# Shaping a minibinder against bacterial thioredoxin

The target is a bacterial thioredoxin, a small protein that reduces disulfide bonds. Its site combines an exposed tryptophan beside the active-site cysteines with neighbouring loops and a short helix.

Target sequence: MAKIELTKENFAQEVLQSDKPVLIDFWASWCGPCKMLSPVIDQLAEEAVDFKVASVDTEDQMDLAVSHNITSIPCLVVYKDGKEVNRSVGFIPKEKILELVNA

Starting binder, 92 residues: QEFAHEAIFRFLVFLKKAIGKDIPEEEFEKGFEEVVREIKEAGDNDLLFKFFALLIRYVKKNPKYLRVVKKAAKRSGVDEEKVIREAEKELQ

Here is the predicted structure of the unmutated complex.
């Protein structure tokens, strides 16, 4: 599955109206730990069957970060049934991300 | 270095919320100078350059803040022309 690039314009369709859980990575290119997390997120996007993997480039979509009260990056947010159910700040390894999604 | 990116992000969130408000120049400068100090303590000159480019992009339509940021960039040894060119690049 391809990683979904989220914007203000597609957020509702891709996240709020999703039939599957959605893992969202809030990131920026100047953020070192975000760059460490990126290959893990890309791997999850390729392997995921029962959830969607998405990202928000905060340089481009800061309004989404503000509306989610993101105060530090990287930040992972999980949506299920149109509602945020979990979040995690900072780098975490793949197995912890899977726990976050499946909690 | 472990805190510099967090300080940058918190200040950018502050700027996004404050756009359109009349914040005194001195208070604005104090805010970003704390971030500059943290980046310098981490020894990350590339991040310092990127931070000034981000600042200019956020304040480019406010002449008083832009003047303050450009002046601070010069004091910090950052190449003003390169920073302005970086700030003018559009995100997709």

All structures here are computed, and every verdict on binding comes from a prediction about the interface, not a measurement. Each step makes a few swaps in the incumbent, the best design so far. Swapped residues are always the binder's, and the residues they touch are the target's.

## Helices 1 and 3 around the tryptophan

What do I8A, K16Y and K50Q do together? I8 touches W30, K16 meets M62 and V66 and forms a salt bridge with D63, and K50 sits near the like-charged K35.

The result is a predicted gain, and this design becomes the incumbent. A8 still touches W30, and Q50 joins it. Y16 lies against M62, D63 and V66, hydrogen-bonding to D63, while binder V13 reaches M62. Broader packing and relief of charge repulsion may both help, though no swap is isolated.

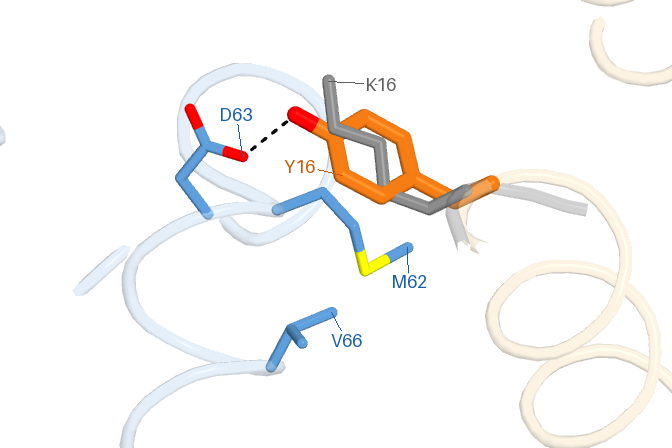
K16Y beside target M62, D63 and V66, with the old side chain gray, the new one orange and target residues blue. Each close-up shows one of several predicted models, with close polar atoms joined by dashes; the description keeps to bonds found in a majority of the models.

How do L12R, L91K and Q92N fare? L12 rests against W30, L91 touches E59, and Q92 has no lasting contact.

The calculation strongly disfavors them. R12 leaves W30 for M62 and a salt bridge with E59, K91 still touches E59, and binder H5 loses its hydrogen bond to the I73 backbone. An ion pair is probably poor compensation for nonpolar cover on the tryptophan.

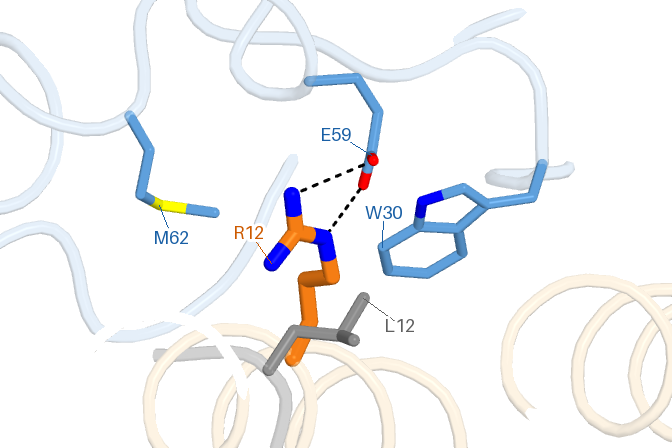
L12R with target W30, E59 and M62.

What happens with H5L and L47I? H5 touches C31 and P33 and hydrogen-bonds to the I73 backbone, while L47 contacts W30.

A large loss is predicted. L5 touches W30 and P33 but cannot make the hydrogen bond, and I47 falls away from W30. Either change could be responsible.

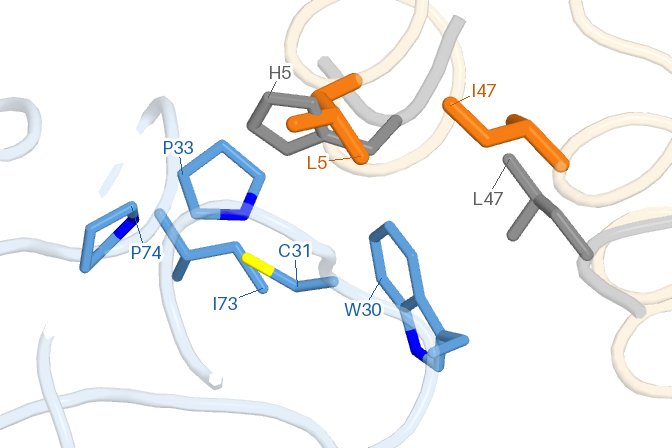
H5L and L47I with target W30, C31, P33, I73 and P74.

What about A8D and R10F, where A8 lies against W30 and R10 only grazes T71?

The modelled interaction gets much weaker, and no reliable binding arrangement emerges. Burying a carboxylate beside the tryptophan is a plausible cost, but R10F may contribute.

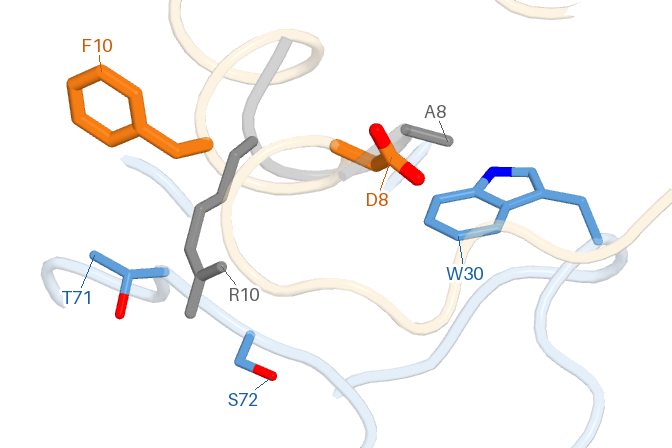
R10F and A8D with target W30, T71 and S72.

What follows from E6N and R37Q? E6 brushes S72, and R37 makes no stable contact.

These swaps are predicted to strengthen binding, and both enter the incumbent. N6 settles against S72 and hydrogen-bonds to the I73 backbone. Binder H5 gains contact with I73, while binder F9 gives up S72. With Q37 still off the interface, the likelier cause is asparagine's short, neutral amide, which suits an exposed backbone.

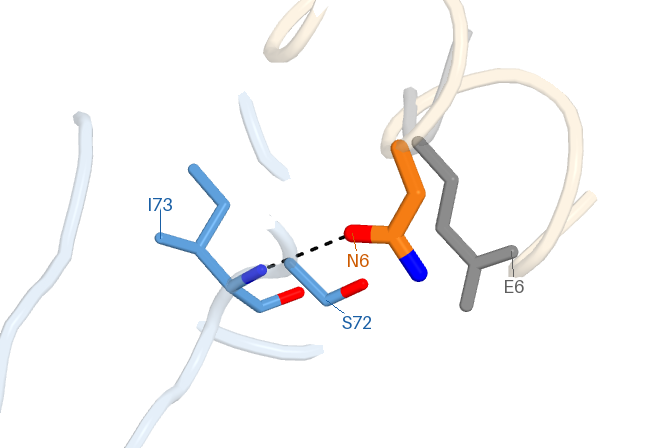
E6N with target S72 and I73.

## Helix 3 and its surroundings

How does the design respond to L54V and Y58T? L54 touches W30, and Y58 skims M62.

The prediction is essentially unchanged, so the incumbent stays. V54 touches W30 and E59, and T58 has no lasting contact. Neither larger side chain seems essential.

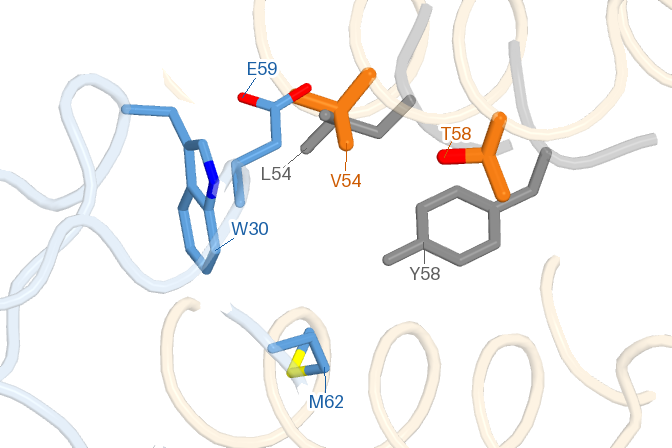
L54V and Y58T with target W30, E59 and M62.

What if L47I is paired with L91F? The two leucines touch W30 and E59, respectively.

Binding is predicted to weaken sharply. Neither replacement holds its contact, binder A8 loses W30, and binder R10 loses a hydrogen bond to the T71 backbone. Both designs containing I47 lose its tryptophan contact, suggesting that branching near the backbone fits badly here.

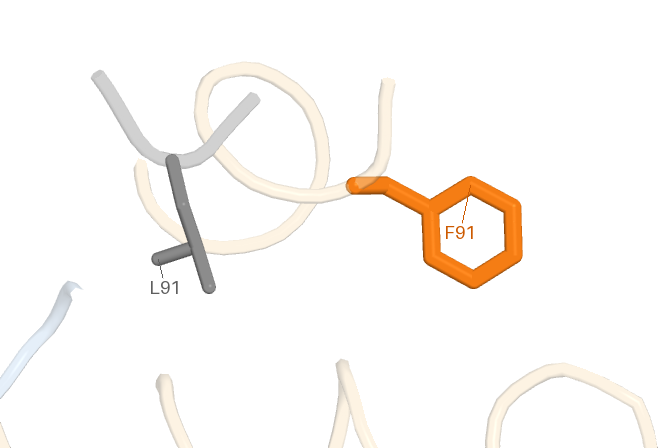
L91F, with the old binder laid onto the new pose.

What comes of E26K, F28V and L54S? Of the original residues, only L54 holds a target contact, with W30.

This step brings a large predicted loss. The binder shifts, S54 has no stable partner, and binder H5 abandons C31, P33 and the I73 backbone for W30. Shrinking F28 might disturb the binder's own packing, but the swaps cannot be separated.

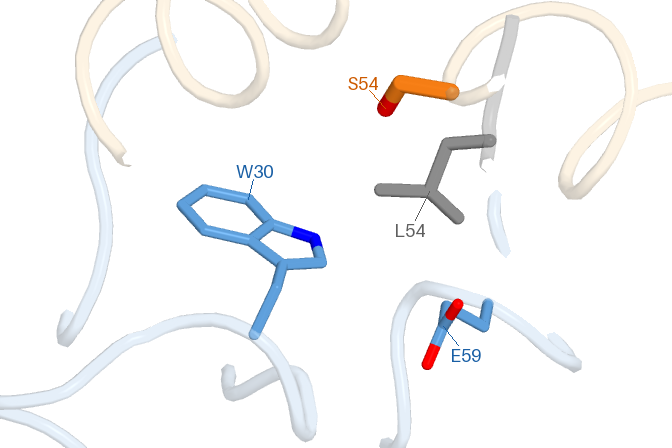
L54S with target W30 and E59.

How do Y16H and L54F compare with the incumbent? Y16 spans M62, D63 and V66, and L54 meets W30.

The calculation disfavors the pair. H16 keeps M62 and the D63 hydrogen bond but loses V66. F54 touches E59 instead of W30, which binder A8 also loses. Reduced nonpolar packing may explain the result.

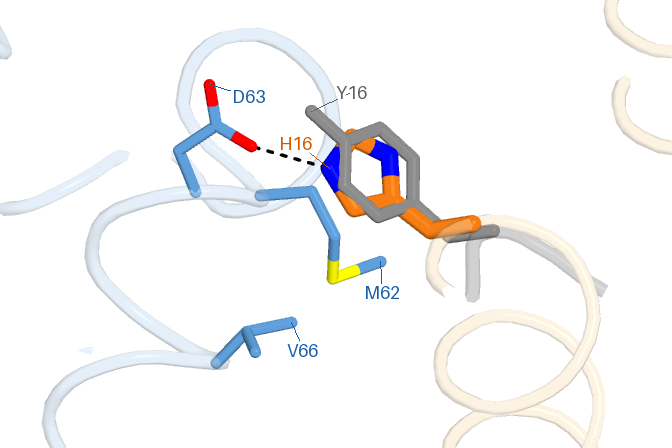
Y16H with target M62, D63 and V66.

What is the effect of E2I, E33K and R57K? E2 and E33 have no lasting contacts, while R57 forms a salt bridge with E59.

Predicted binding holds about level, and the incumbent remains. K57 only brushes E59, so this salt bridge appears dispensable.

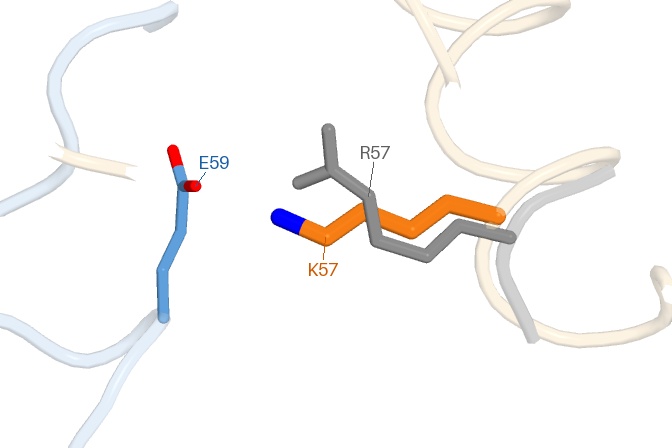
R57K with target E59.

## Helix 1 and the wider scaffold

Where do F9E, R10Y and L91F lead? F9 nestles among W30, T58, M62, I70, T71 and I73. R10 hydrogen-bonds to the T71 backbone, and L91 touches E59.

The predicted loss is large, with no dependable placement of the binder. A charge in F9's largely nonpolar pocket is the leading suspect, although the other two positions also changed in earlier large losses.

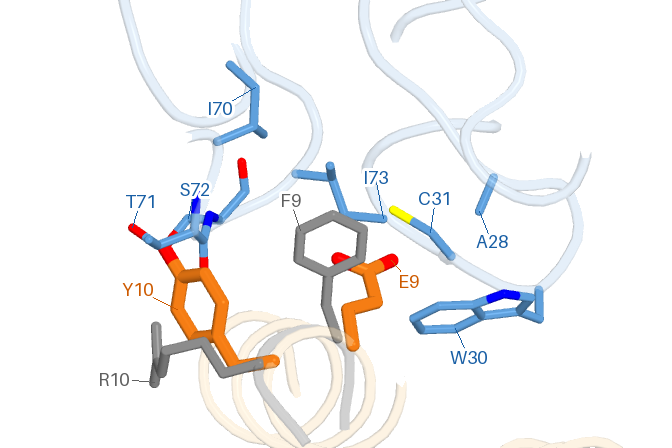
F9E and R10Y laid onto the earlier design's pose, with target A28, W30, C31, I70, T71, S72 and I73.

What do K60R and I84L change, given that neither original residue holds a target contact?

The calculation sees little difference, and the incumbent stands. Both swaps are conservative and stay off the interface.

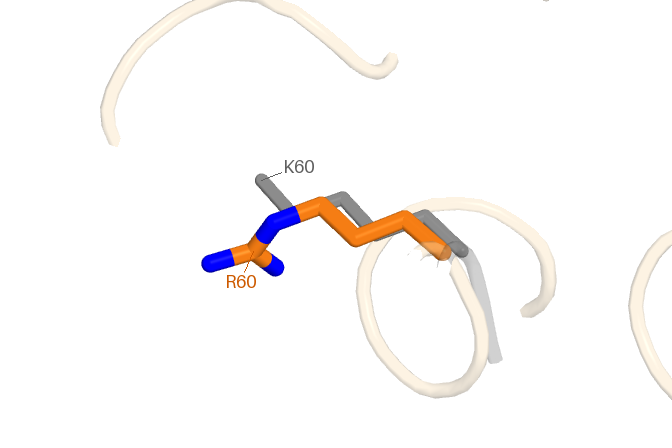
K60R on the binder.

How do N6G and L12G fare? N6 touches S72 and bonds to the I73 backbone, while L12 covers W30.

The modelled interaction becomes far weaker. G6 merely grazes T71 and S72, and G12 grazes M62. Binder H5 loses I73, including the hydrogen bond, and binder F9 loses M62. Glycine removes the contacting side chains and may also loosen the helix.

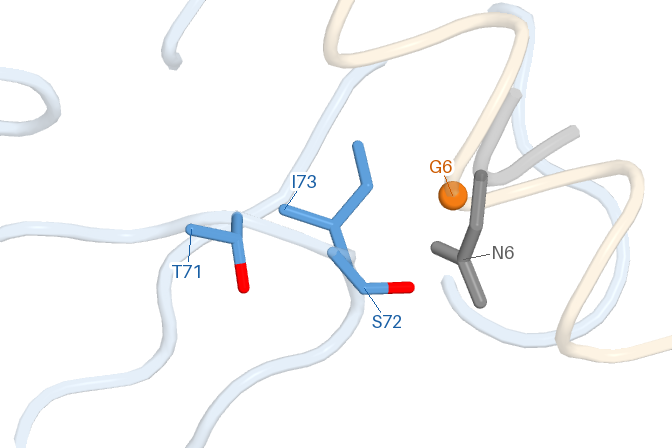
N6G with target T71, S72 and I73.

What happens when L54S accompanies K30R? L54 touches W30, and K30 has no lasting contact.

Neither gain nor loss is evident in the prediction, so the incumbent is kept. S54 hydrogen-bonds to E59, and binder H5 picks up W30 as binder A8 lets go. Serine can thus be tolerated, which suggests that E26K or F28V contributed to the earlier loss.

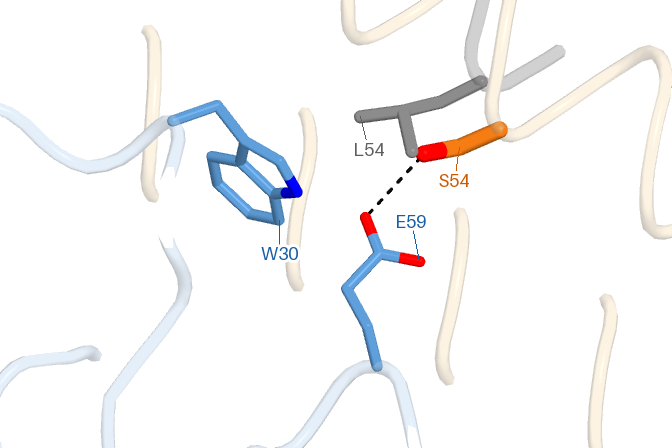
L54S with target W30 and E59.

What about N6P and K17R? N6 bonds to the I73 backbone, and K17 leans on V66.

They are strongly disfavored by the calculation, which finds no convincing complex. Proline cannot donate the hydrogen bond and tends to distort helices, making it a likelier cause than the conservative K17R.

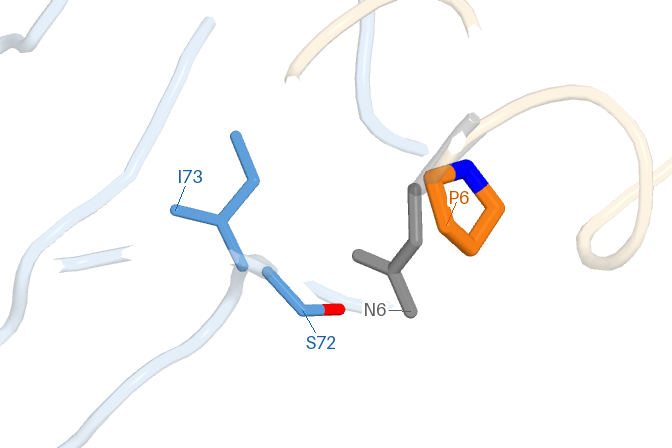
N6P with target S72 and I73.

How do K40I, L54S and R57K combine? K40 has no stable partner, L54 touches W30, and R57 pairs with E59.

A loss is predicted. S54 hydrogen-bonds to E59, K57 keeps the salt bridge, and W30 again trades binder A8 for H5. L54S and R57K each appeared in a neutral step, so K40I or the combination may be responsible; the contacts do not settle it.

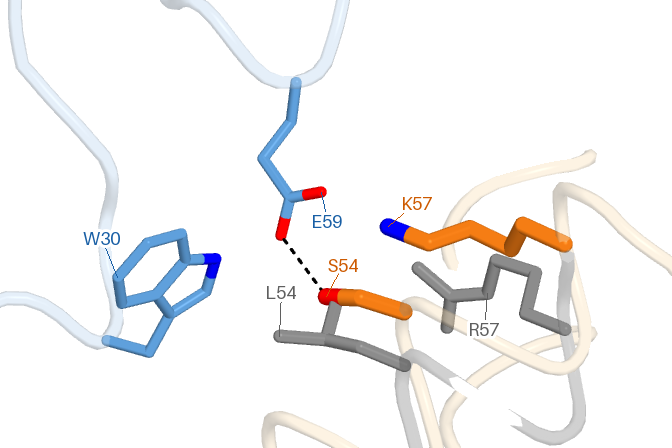
L54S and R57K with target W30 and E59.

What do L12V and L47F do, when both leucines lie against W30?

They are predicted to weaken binding greatly. F47 retains W30, but V12 only skims M62. Valine may be too short, consistent with the loss of W30 contact after every swap at position 12, though F47's bulk could also matter.

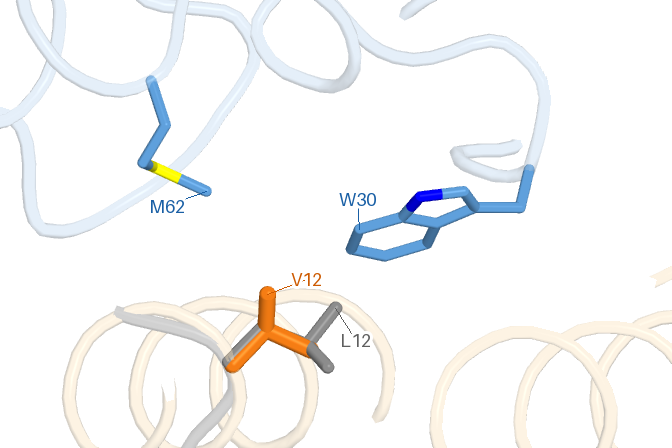
L12V with target W30 and M62.

What follows from G20K and S76A, at positions with no lasting target contact?

The modelled interaction gets weaker. Neither new residue engages the target, so contacts offer no explanation. The binder's loop may depend on glycine's flexibility.

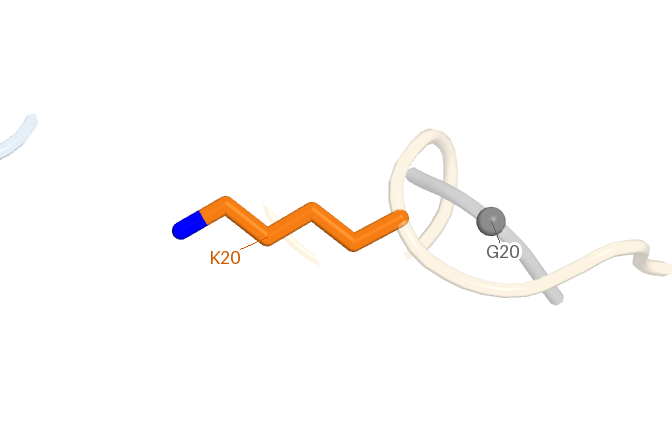
G20K on the binder.

How does the design take G31R, A53V and Y58M? G31 and A53 hold no target contacts, and Y58 brushes M62.

The outcome is a predicted loss. None of the replacements holds a contact, and binder H5, A8 and F9 lose I73, W30 and M62, respectively. Larger residues at 31 and 53 may nudge the helices out of position.

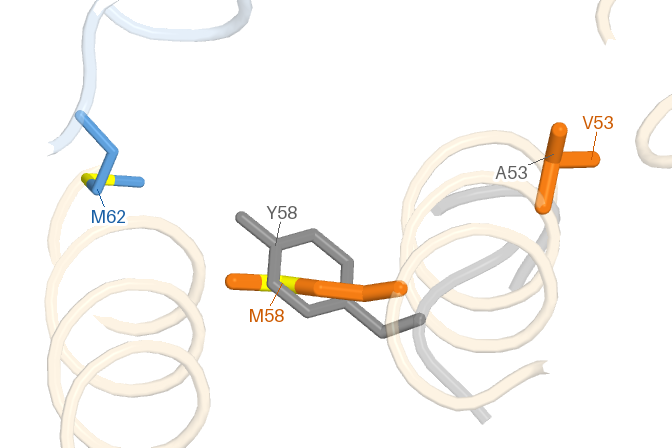
Y58M and A53V with target M62.

## What this target wants

The best design carries E6N, I8A, K16Y, R37Q and K50Q. Its modelled interface is confident and represents a large predicted gain over the start.

Final sequence: QEFAHNAAFRFLVFLYKAIGKDIPEEEFEKGFEEVVQEIKEAGDNDLLFQFFALLIRYVKKNPKYLRVVKKAAKRSGVDEEKVIREAEKELQ

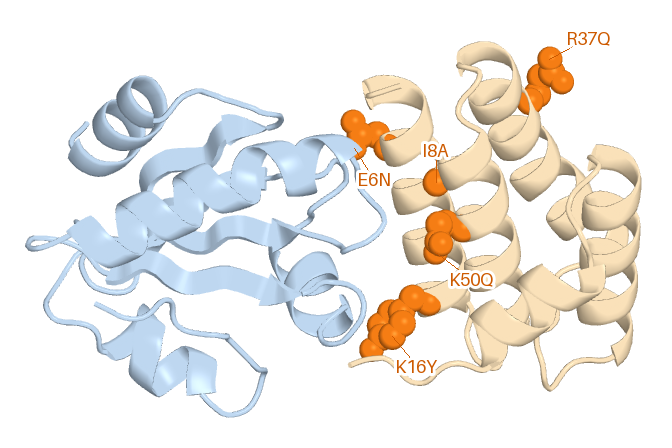
The final complex, with the target pale blue, the binder pale orange and side chains that differ from the start as orange spheres.

Because swaps came in groups, preferences at single positions remain inferences. The predictions favor uncharged packing around the target's W30, with leucines at binder positions 12 and 47, alanine at 8 and glutamine at 50, and with F9 filling the adjacent pocket. They favor hydrogen bonds from binder H5 and N6 to the target's I73 backbone and from R10 to its T71 backbone. At binder position 16, tyrosine covers the target's M62 and V66 while bonding to D63.

Binder positions 54, 57 and 58 appear more forgiving. The calculations argue against charges at 8, 9 or 12, shorter side chains at 12, isoleucine at 47, and glycine or proline at 6. They also suggest caution in replacing the binder's glycines, even away from the interface.